Designing a minibinder against a DUF1902 domain-containing protein

The target is a DUF1902 domain-containing protein from Betaproteobacteria: MYRIGYPFWKQAAKLGVPLKLRIDVIRDDEASVFVATSDDLPGLVCEAPTMDDLVKEVNLAIGELLTLHLHARPQSRTVTDLRICAA

The starting binder is: SERFRKRIRKWLKVMIRQMEKYLERLKESGDEESAEILEYFYNELKKFLEEVKRGLVDAKRLSEEMRFLMRNVRRFLVSIELSQ

Folding the sequences together gives this model.
């Protein structure tokens, strides 16, 4: 697997190499949501009221953002390192 | 919370920069209709960013508006990218 943000990661993705990225998740009690962000993919910000919904939003957002970076629909699988951040 | 607001401000800045890049591409290609629509969203996001910076948006509104904006802006940009 090849980490998003490593040199030539876009070329690796176009060759079908599975991609890896880190997702940080926090809980915001004021809005009653979980918030996911990634330093590897700076445009990724997702929120949802449950972790189940958050995972769906994250997967959707990854596909959309990769399309923008690759200028084509992604062919590679992505593996996420989910990190739960204490408040 | 301030962490949530800070993350949203960061996301808005990133999306605004991306919209500027796509707006330039659309103007160069002569797609004036898409450029007009994108400029509308661009101005709305800039206005929302200023409201968030000023603390004018409570946490519930921030969550609801961001959910709507995150989905619609990304989808529109994807549609532009795939139409080229």
């Amino acid at each position: 697997m090849y980490r998003i943000g490593y040199p030539f990661w876009k070329q690796a993705a176009k060759l079908g190499v599975p991609l890896k990225l880190r997702i940080d998740v926090i809980r915001d009690d004021e809005a009653s949501v979980f918030v996911a962000t990634s330093d590897d993919l700076p445009g990724l910000v997702c929120e949802a009221p449950t972790m189940d919904d958050l995972v769906k939003e994250v997967n959707l957002a990854i596909g959309e953002l990769l399309t923008l970076h690759l200028h084509a629909r992604p062919q590679s699988r992505t593996v996420t390192d989910l990190r739960i951040c204490a408040a | 919370s301030e962490r949530f607001r800070k993350r949203i401000r960061k996301w808005l800045k990133v999306m605004i920069r991306q919209m500027e890049k796509y707006l330039e591409r659309l103007k160069e290609s002569g797609d004036e209709e898409s450029a007009e629509i994108l400029e509308y969203f661009y101005n709305e996001l800039k206005k929302f960013l200023e409201e968030v910076k000023r603390g004018l948006v409570d946490a519930k509104r921030l969550s609801e508006e961001m959910r709507f904006l995150m989905r619609n802006v990304r989808r529109f940009l994807v549609s532009i990218e795939l139409s080229q």

Every structure and outcome here is a computed prediction, not a measurement.

1. Q: What is the call on W11→Q: keep, cut or indifferent? A: Keep; predicted binding improves. In the binder's first helix, W11 hydrogen-bonds to the backbone of target G43 and lies against G43 and V45. Glutamine preserves all this and adds target L44, perhaps because a slim amide fits the loop better. This variant becomes the incumbent, the best design so far.

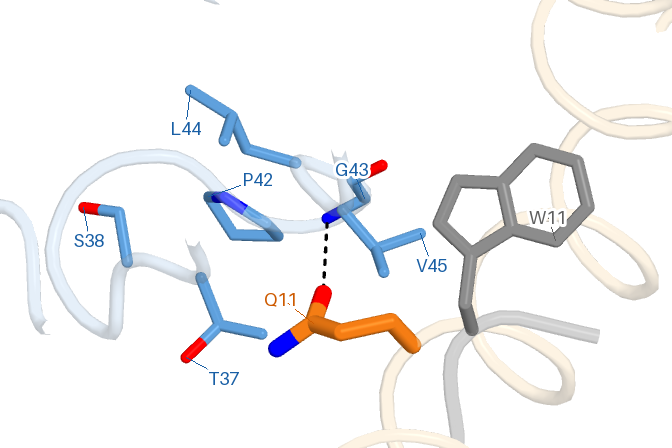
W11→Q beside target G43, L44 and V45, with the old side chain gray, the new one orange and target residues blue. Here and below, any dashes link polar atoms that lie close in one sampled model; the text goes by what most predictions agree on, which may be fewer bonds.

2. Q: Does F4→L + Q11→R + L77→D gain or lose affinity against the incumbent? A: It loses heavily in the prediction. No reliable complex emerges. The mutations disturb F4's packing on target D28 and V35, replace Q11's amide, and put a charge where L77 meets target L68. Any could be responsible.

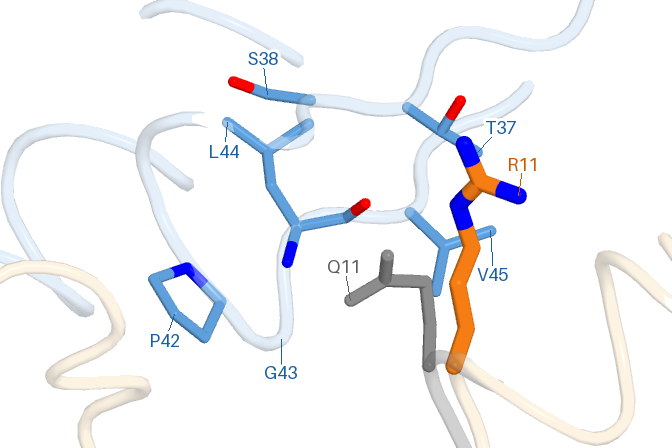
Q11→R overlaid on the incumbent's pose, near target G43, L44 and V45.

3. Q: Which label fits R71→S + L77→Y: beneficial, detrimental or neutral? A: Strongly detrimental, as modelled. Again the binder cannot be placed with confidence. In its third helix, serine cannot replace R71's salt bridge to target E57, and tyrosine may be too bulky against target L68. Their effects cannot be separated.

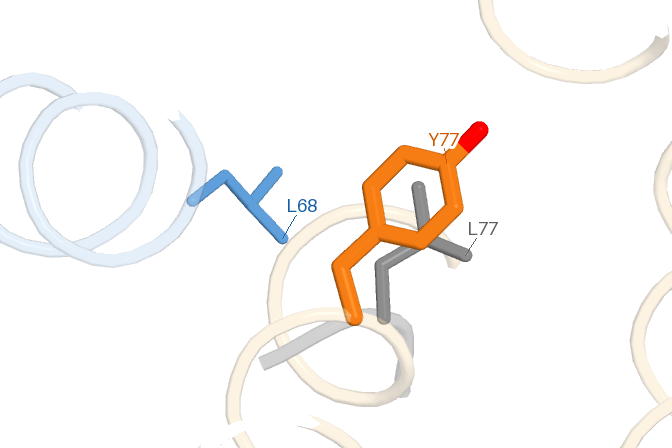
L77→Y beside target L68.

4. Q: Is K60→G + R61→K + F68→Q deleterious to binding? A: No, it is predicted to help, and becomes the incumbent. Of these third-helix residues, only K60 grazes the target, at A31, and none of the replacements makes lasting contact. Elsewhere, binder F4, I8 and A59 pick up target I26, V35 and A31 respectively, while binder S63 loses a hydrogen bond to target E47. The benefit seems indirect.

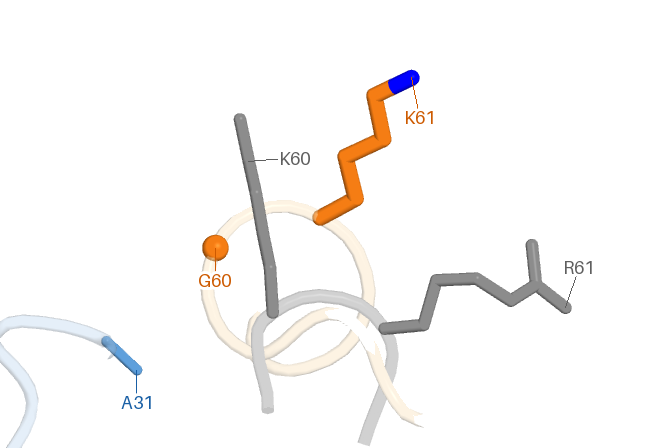
K60→G and R61→K near target A31.

5. Q: Does R5→H + L12→R + E81→L + L82→Q compromise binding? A: Yes, computed binding weakens. Position 5 loses a faint contact, while R12 gains a salt bridge to target E47. At the binder's far end, L81 trades a hydrogen bond to target H71 for wider packing, and Q82 largely gives up leucine's hold on target T67 and R73. The losses may outweigh the gains, but no single mutation can be blamed.

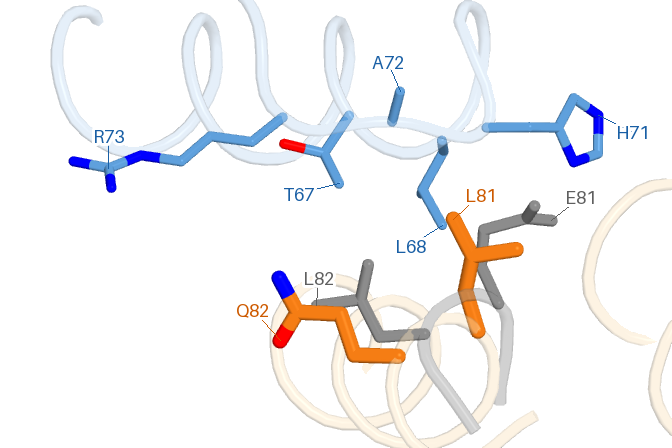
E81→L and L82→Q beside target T67, L68, H71 and R73.

6. Q: Is I8→L positive, negative or null for affinity? A: Negative, by prediction. I8, in the first helix, rests on V35 in a target strand; leucine only brushes target V45, and binder F4 loses target D28. The two side chains are isomers, so shape probably matters here as well as hydrophobicity.

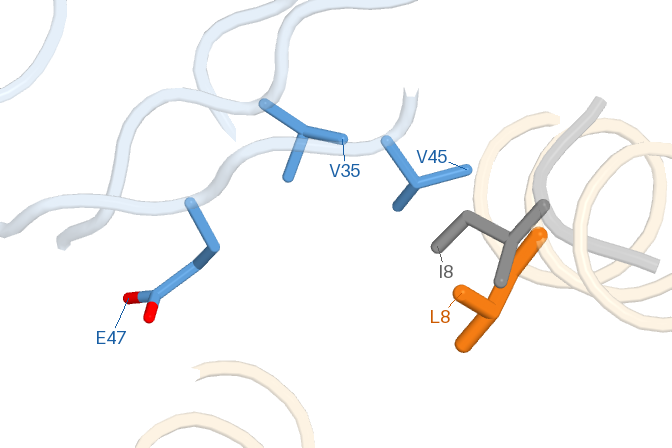
I8→L near target V35, V45 and E47.

7. Q: Keep, cut or indifferent for R71→L? A: Cut; predicted binding worsens. The salt bridge to E57 on the target's helix disappears, leaving leucine just skimming target E64. Binder R67 loses E57 too. This acidic patch appears to favor a long, positive side chain, which may also have mattered in trial 3.

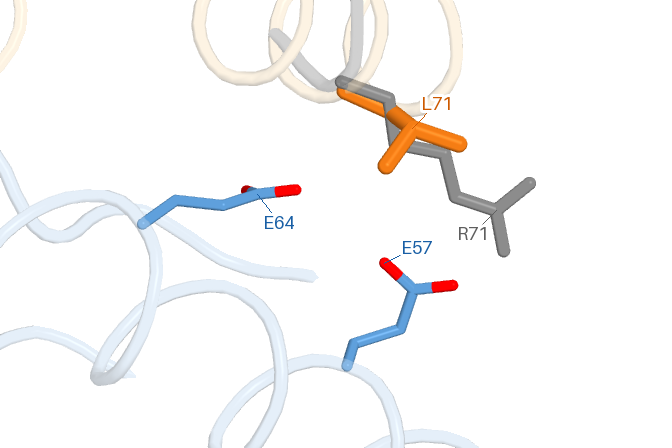
R71→L near target E57 and E64.

8. Q: Is affinity gained or lost with M66→H + L77→M? A: Much is lost, in the model. M66, in the third helix, lies across target V45 and E47, whereas histidine makes no lasting contact. M77 still meets target L68, as leucine does. Suspicion falls on the shorter, more polar histidine, though neither mutation is tested alone.

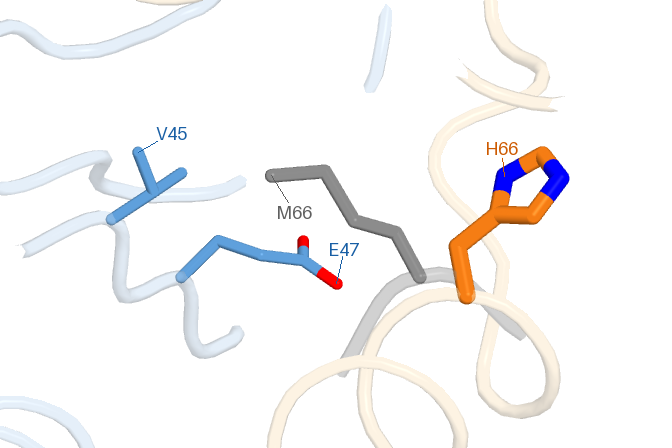
M66→H near target V45 and E47.

9. Q: Is F4→W beneficial, detrimental or neutral? A: Beneficial, as computed, and it becomes the incumbent. Near the start of the first helix, phenylalanine covers target I26, D28 and V35. Tryptophan keeps I26 and exchanges the others for target D24, V25 and C85. Its broader ring probably suits the space between that strand and the target's tail.

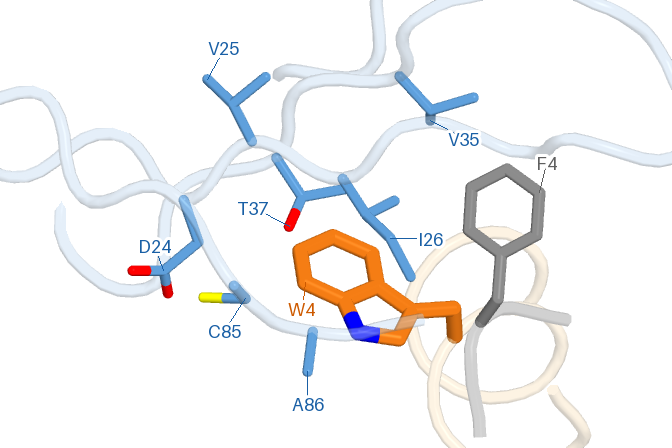
F4→W among target D24, V25, I26, V35 and C85.

10. Q: Does F41→Y + D58→N harm binding? A: No, it is predicted to be advantageous, and both mutations carry forward. Position 41 is in the second helix and 58 in a loop; neither holds the target before or after. Binder R7 gains a salt bridge to target D39. Removing a negative charge may help near this acidic surface, but direct contacts do not explain the gain.

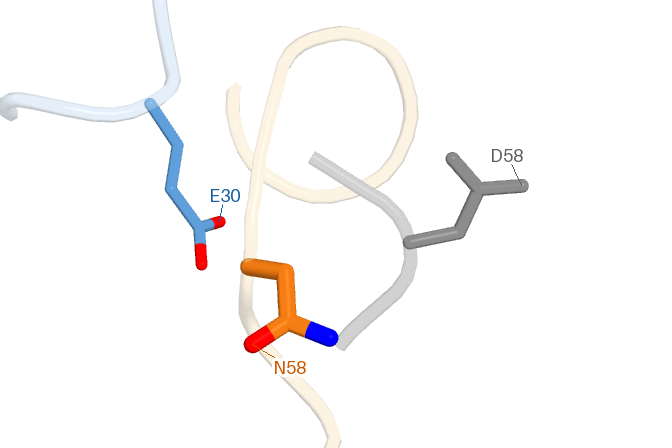
D58→N near target E30, with the earlier binder overlaid on the variant's pose.

11. Q: Does R7→K compromise binding? A: No, predicted binding is essentially intact, and the incumbent stays. Lysine keeps this first-helix position's salt bridges to target D24 and D39 but drops the hydrogen bond to target T37. The charge seems to matter more than that bond.

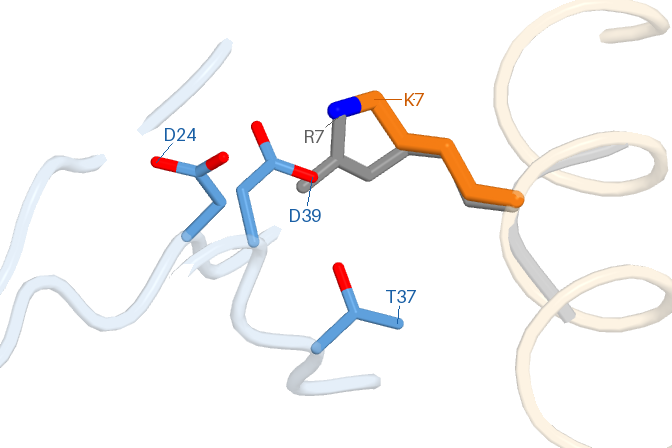
R7→K beside target D24, T37 and D39.

12. Q: How does L82→F rate: positive, negative or null? A: Negative for expected affinity. At the end of the third helix, leucine sits against target T67. Phenylalanine keeps that and adds target R73, while binder R75 gains a salt bridge to target E64. These contacts do not account for the decline; touching more need not mean fitting better.

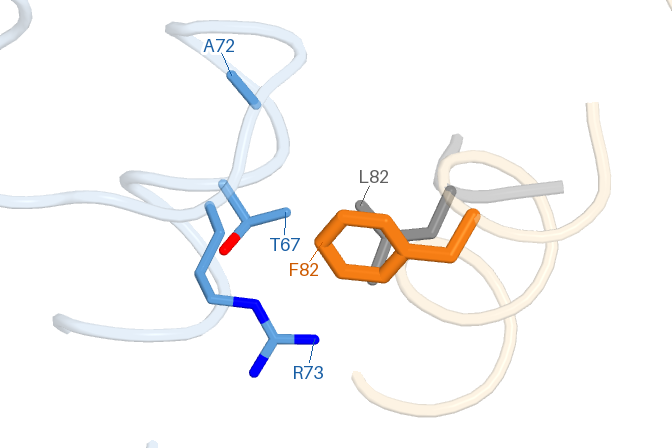
L82→F beside target T67, A72 and R73.

13. Q: What about Q11→K: keep, cut or indifferent? A: Cut; modelled binding falls sharply. Lysine retains target T37 and V45 but loses G43, L44 and the backbone hydrogen bond. Binder R7 also loses both salt bridges. Tryptophan and glutamine each make that hydrogen bond, suggesting that the loop favors a well-placed neutral donor. The arginine in trial 2 is consistent with this.

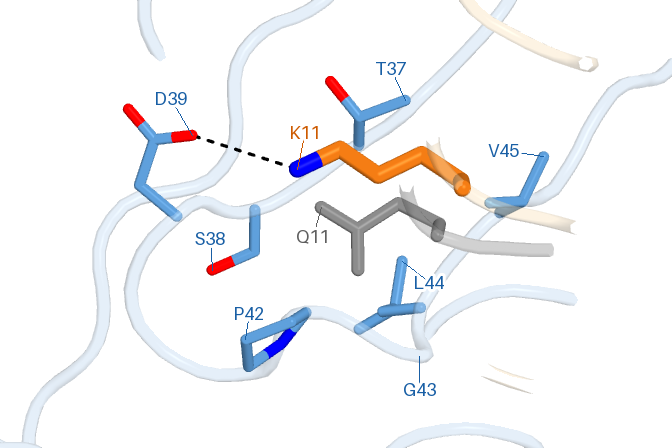
Q11→K near target T37, G43, L44 and V45.

14. Q: Does I8→K gain or lose affinity? A: It is predicted to lose. Lysine keeps target V45 and forms a salt bridge to target E47, but abandons V35. The binder shifts, pulling its W4 off target I26 and its R7 off target D24. As with leucine, losing V35 accompanies the decline, and the new charge pair apparently cannot compensate.

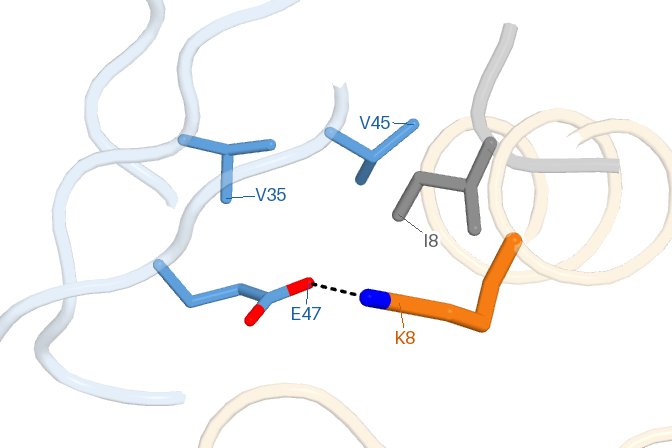
I8→K near target V35, V45 and E47.

15. Q: Which label suits Q18→E: beneficial, detrimental or neutral? A: Neutral in the prediction, so the incumbent stands. Q18, in the first helix, only grazes target H69, and glutamate makes no persistent contact. There is probably little to lose at this edge.

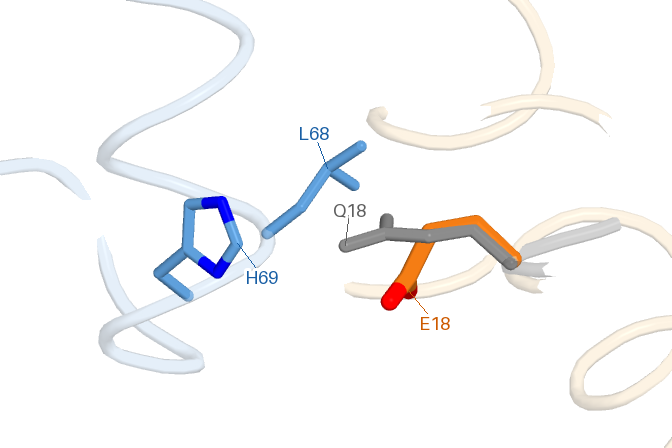
Q18→E near target L68 and H69.

16. Q: Is R7→K + V14→A + S34→R + E64→K deleterious? A: No, predicted binding strengthens, and all four are kept. K7 retains only the salt bridge to target D24, and A14 keeps target P42 but loses G43. R34, in the second helix, makes no lasting contact; K64, like the glutamate before it, just brushes target E47. Elsewhere, binder Q11 gains a hydrogen bond to the backbone of target S38, binder Y22 meets target L68, and binder R75 pairs with target E64. Added positive charge may help, but R7→K alone was neutral and the others are not isolated.

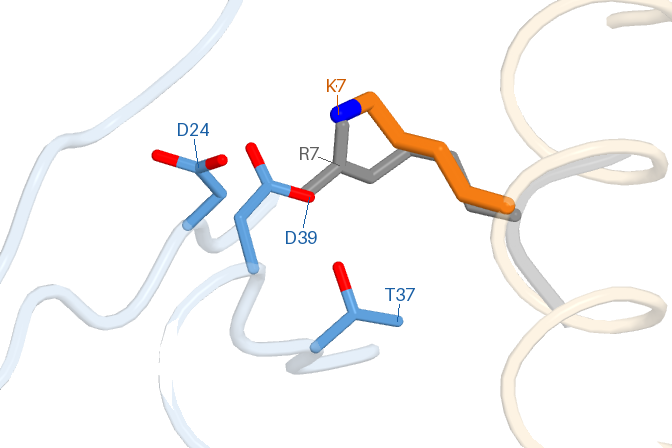
R7→K shown with target D24, T37 and D39.

The trial 16 variant is the best overall, with a confidently modelled interface and predicted binding far better than the start: SERWRKKIRKQLKAMIRQMEKYLERLKESGDEERAEILEYYYNELKKFLEEVKRGLVNAGKLSKEMRQLMRNVRRFLVSIELSQ

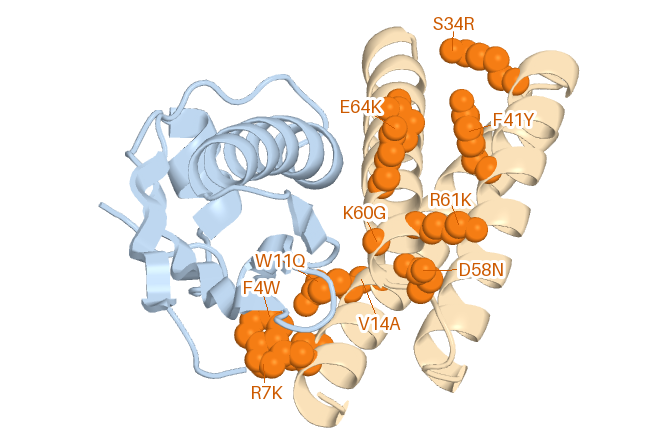
The final complex, with the target pale blue, the binder pale orange and side chains that differ from the start as orange spheres.

What does this target want? On the binder's first helix, the predictions favor tryptophan at 4 against target D24, V25, I26 and C85, and arginine or lysine at 7 facing target D24. They favor isoleucine at 8 on target V35 and V45, and glutamine at 11 bonding to the backbone of target S38, G43 and L44.

On the third helix, they favor positive residues facing the target's acids: binder R67 with E47, R71 with E57, and R74 and R75 with E64. Of these, only R71 is tested. Binder M66 lies on target E47, M70 on V45, L77 and V78 on L68, and L82 on T67, while binder E81 hydrogen-bonds to target H71. Keeping these is the cautious choice, since most are untested or changed only in combination.

The predictions disfavor leucine or lysine at binder position 8, lysine at 11, leucine at 71 and phenylalanine at 82. Here, a new salt bridge or extra contact is no guarantee of better predicted binding.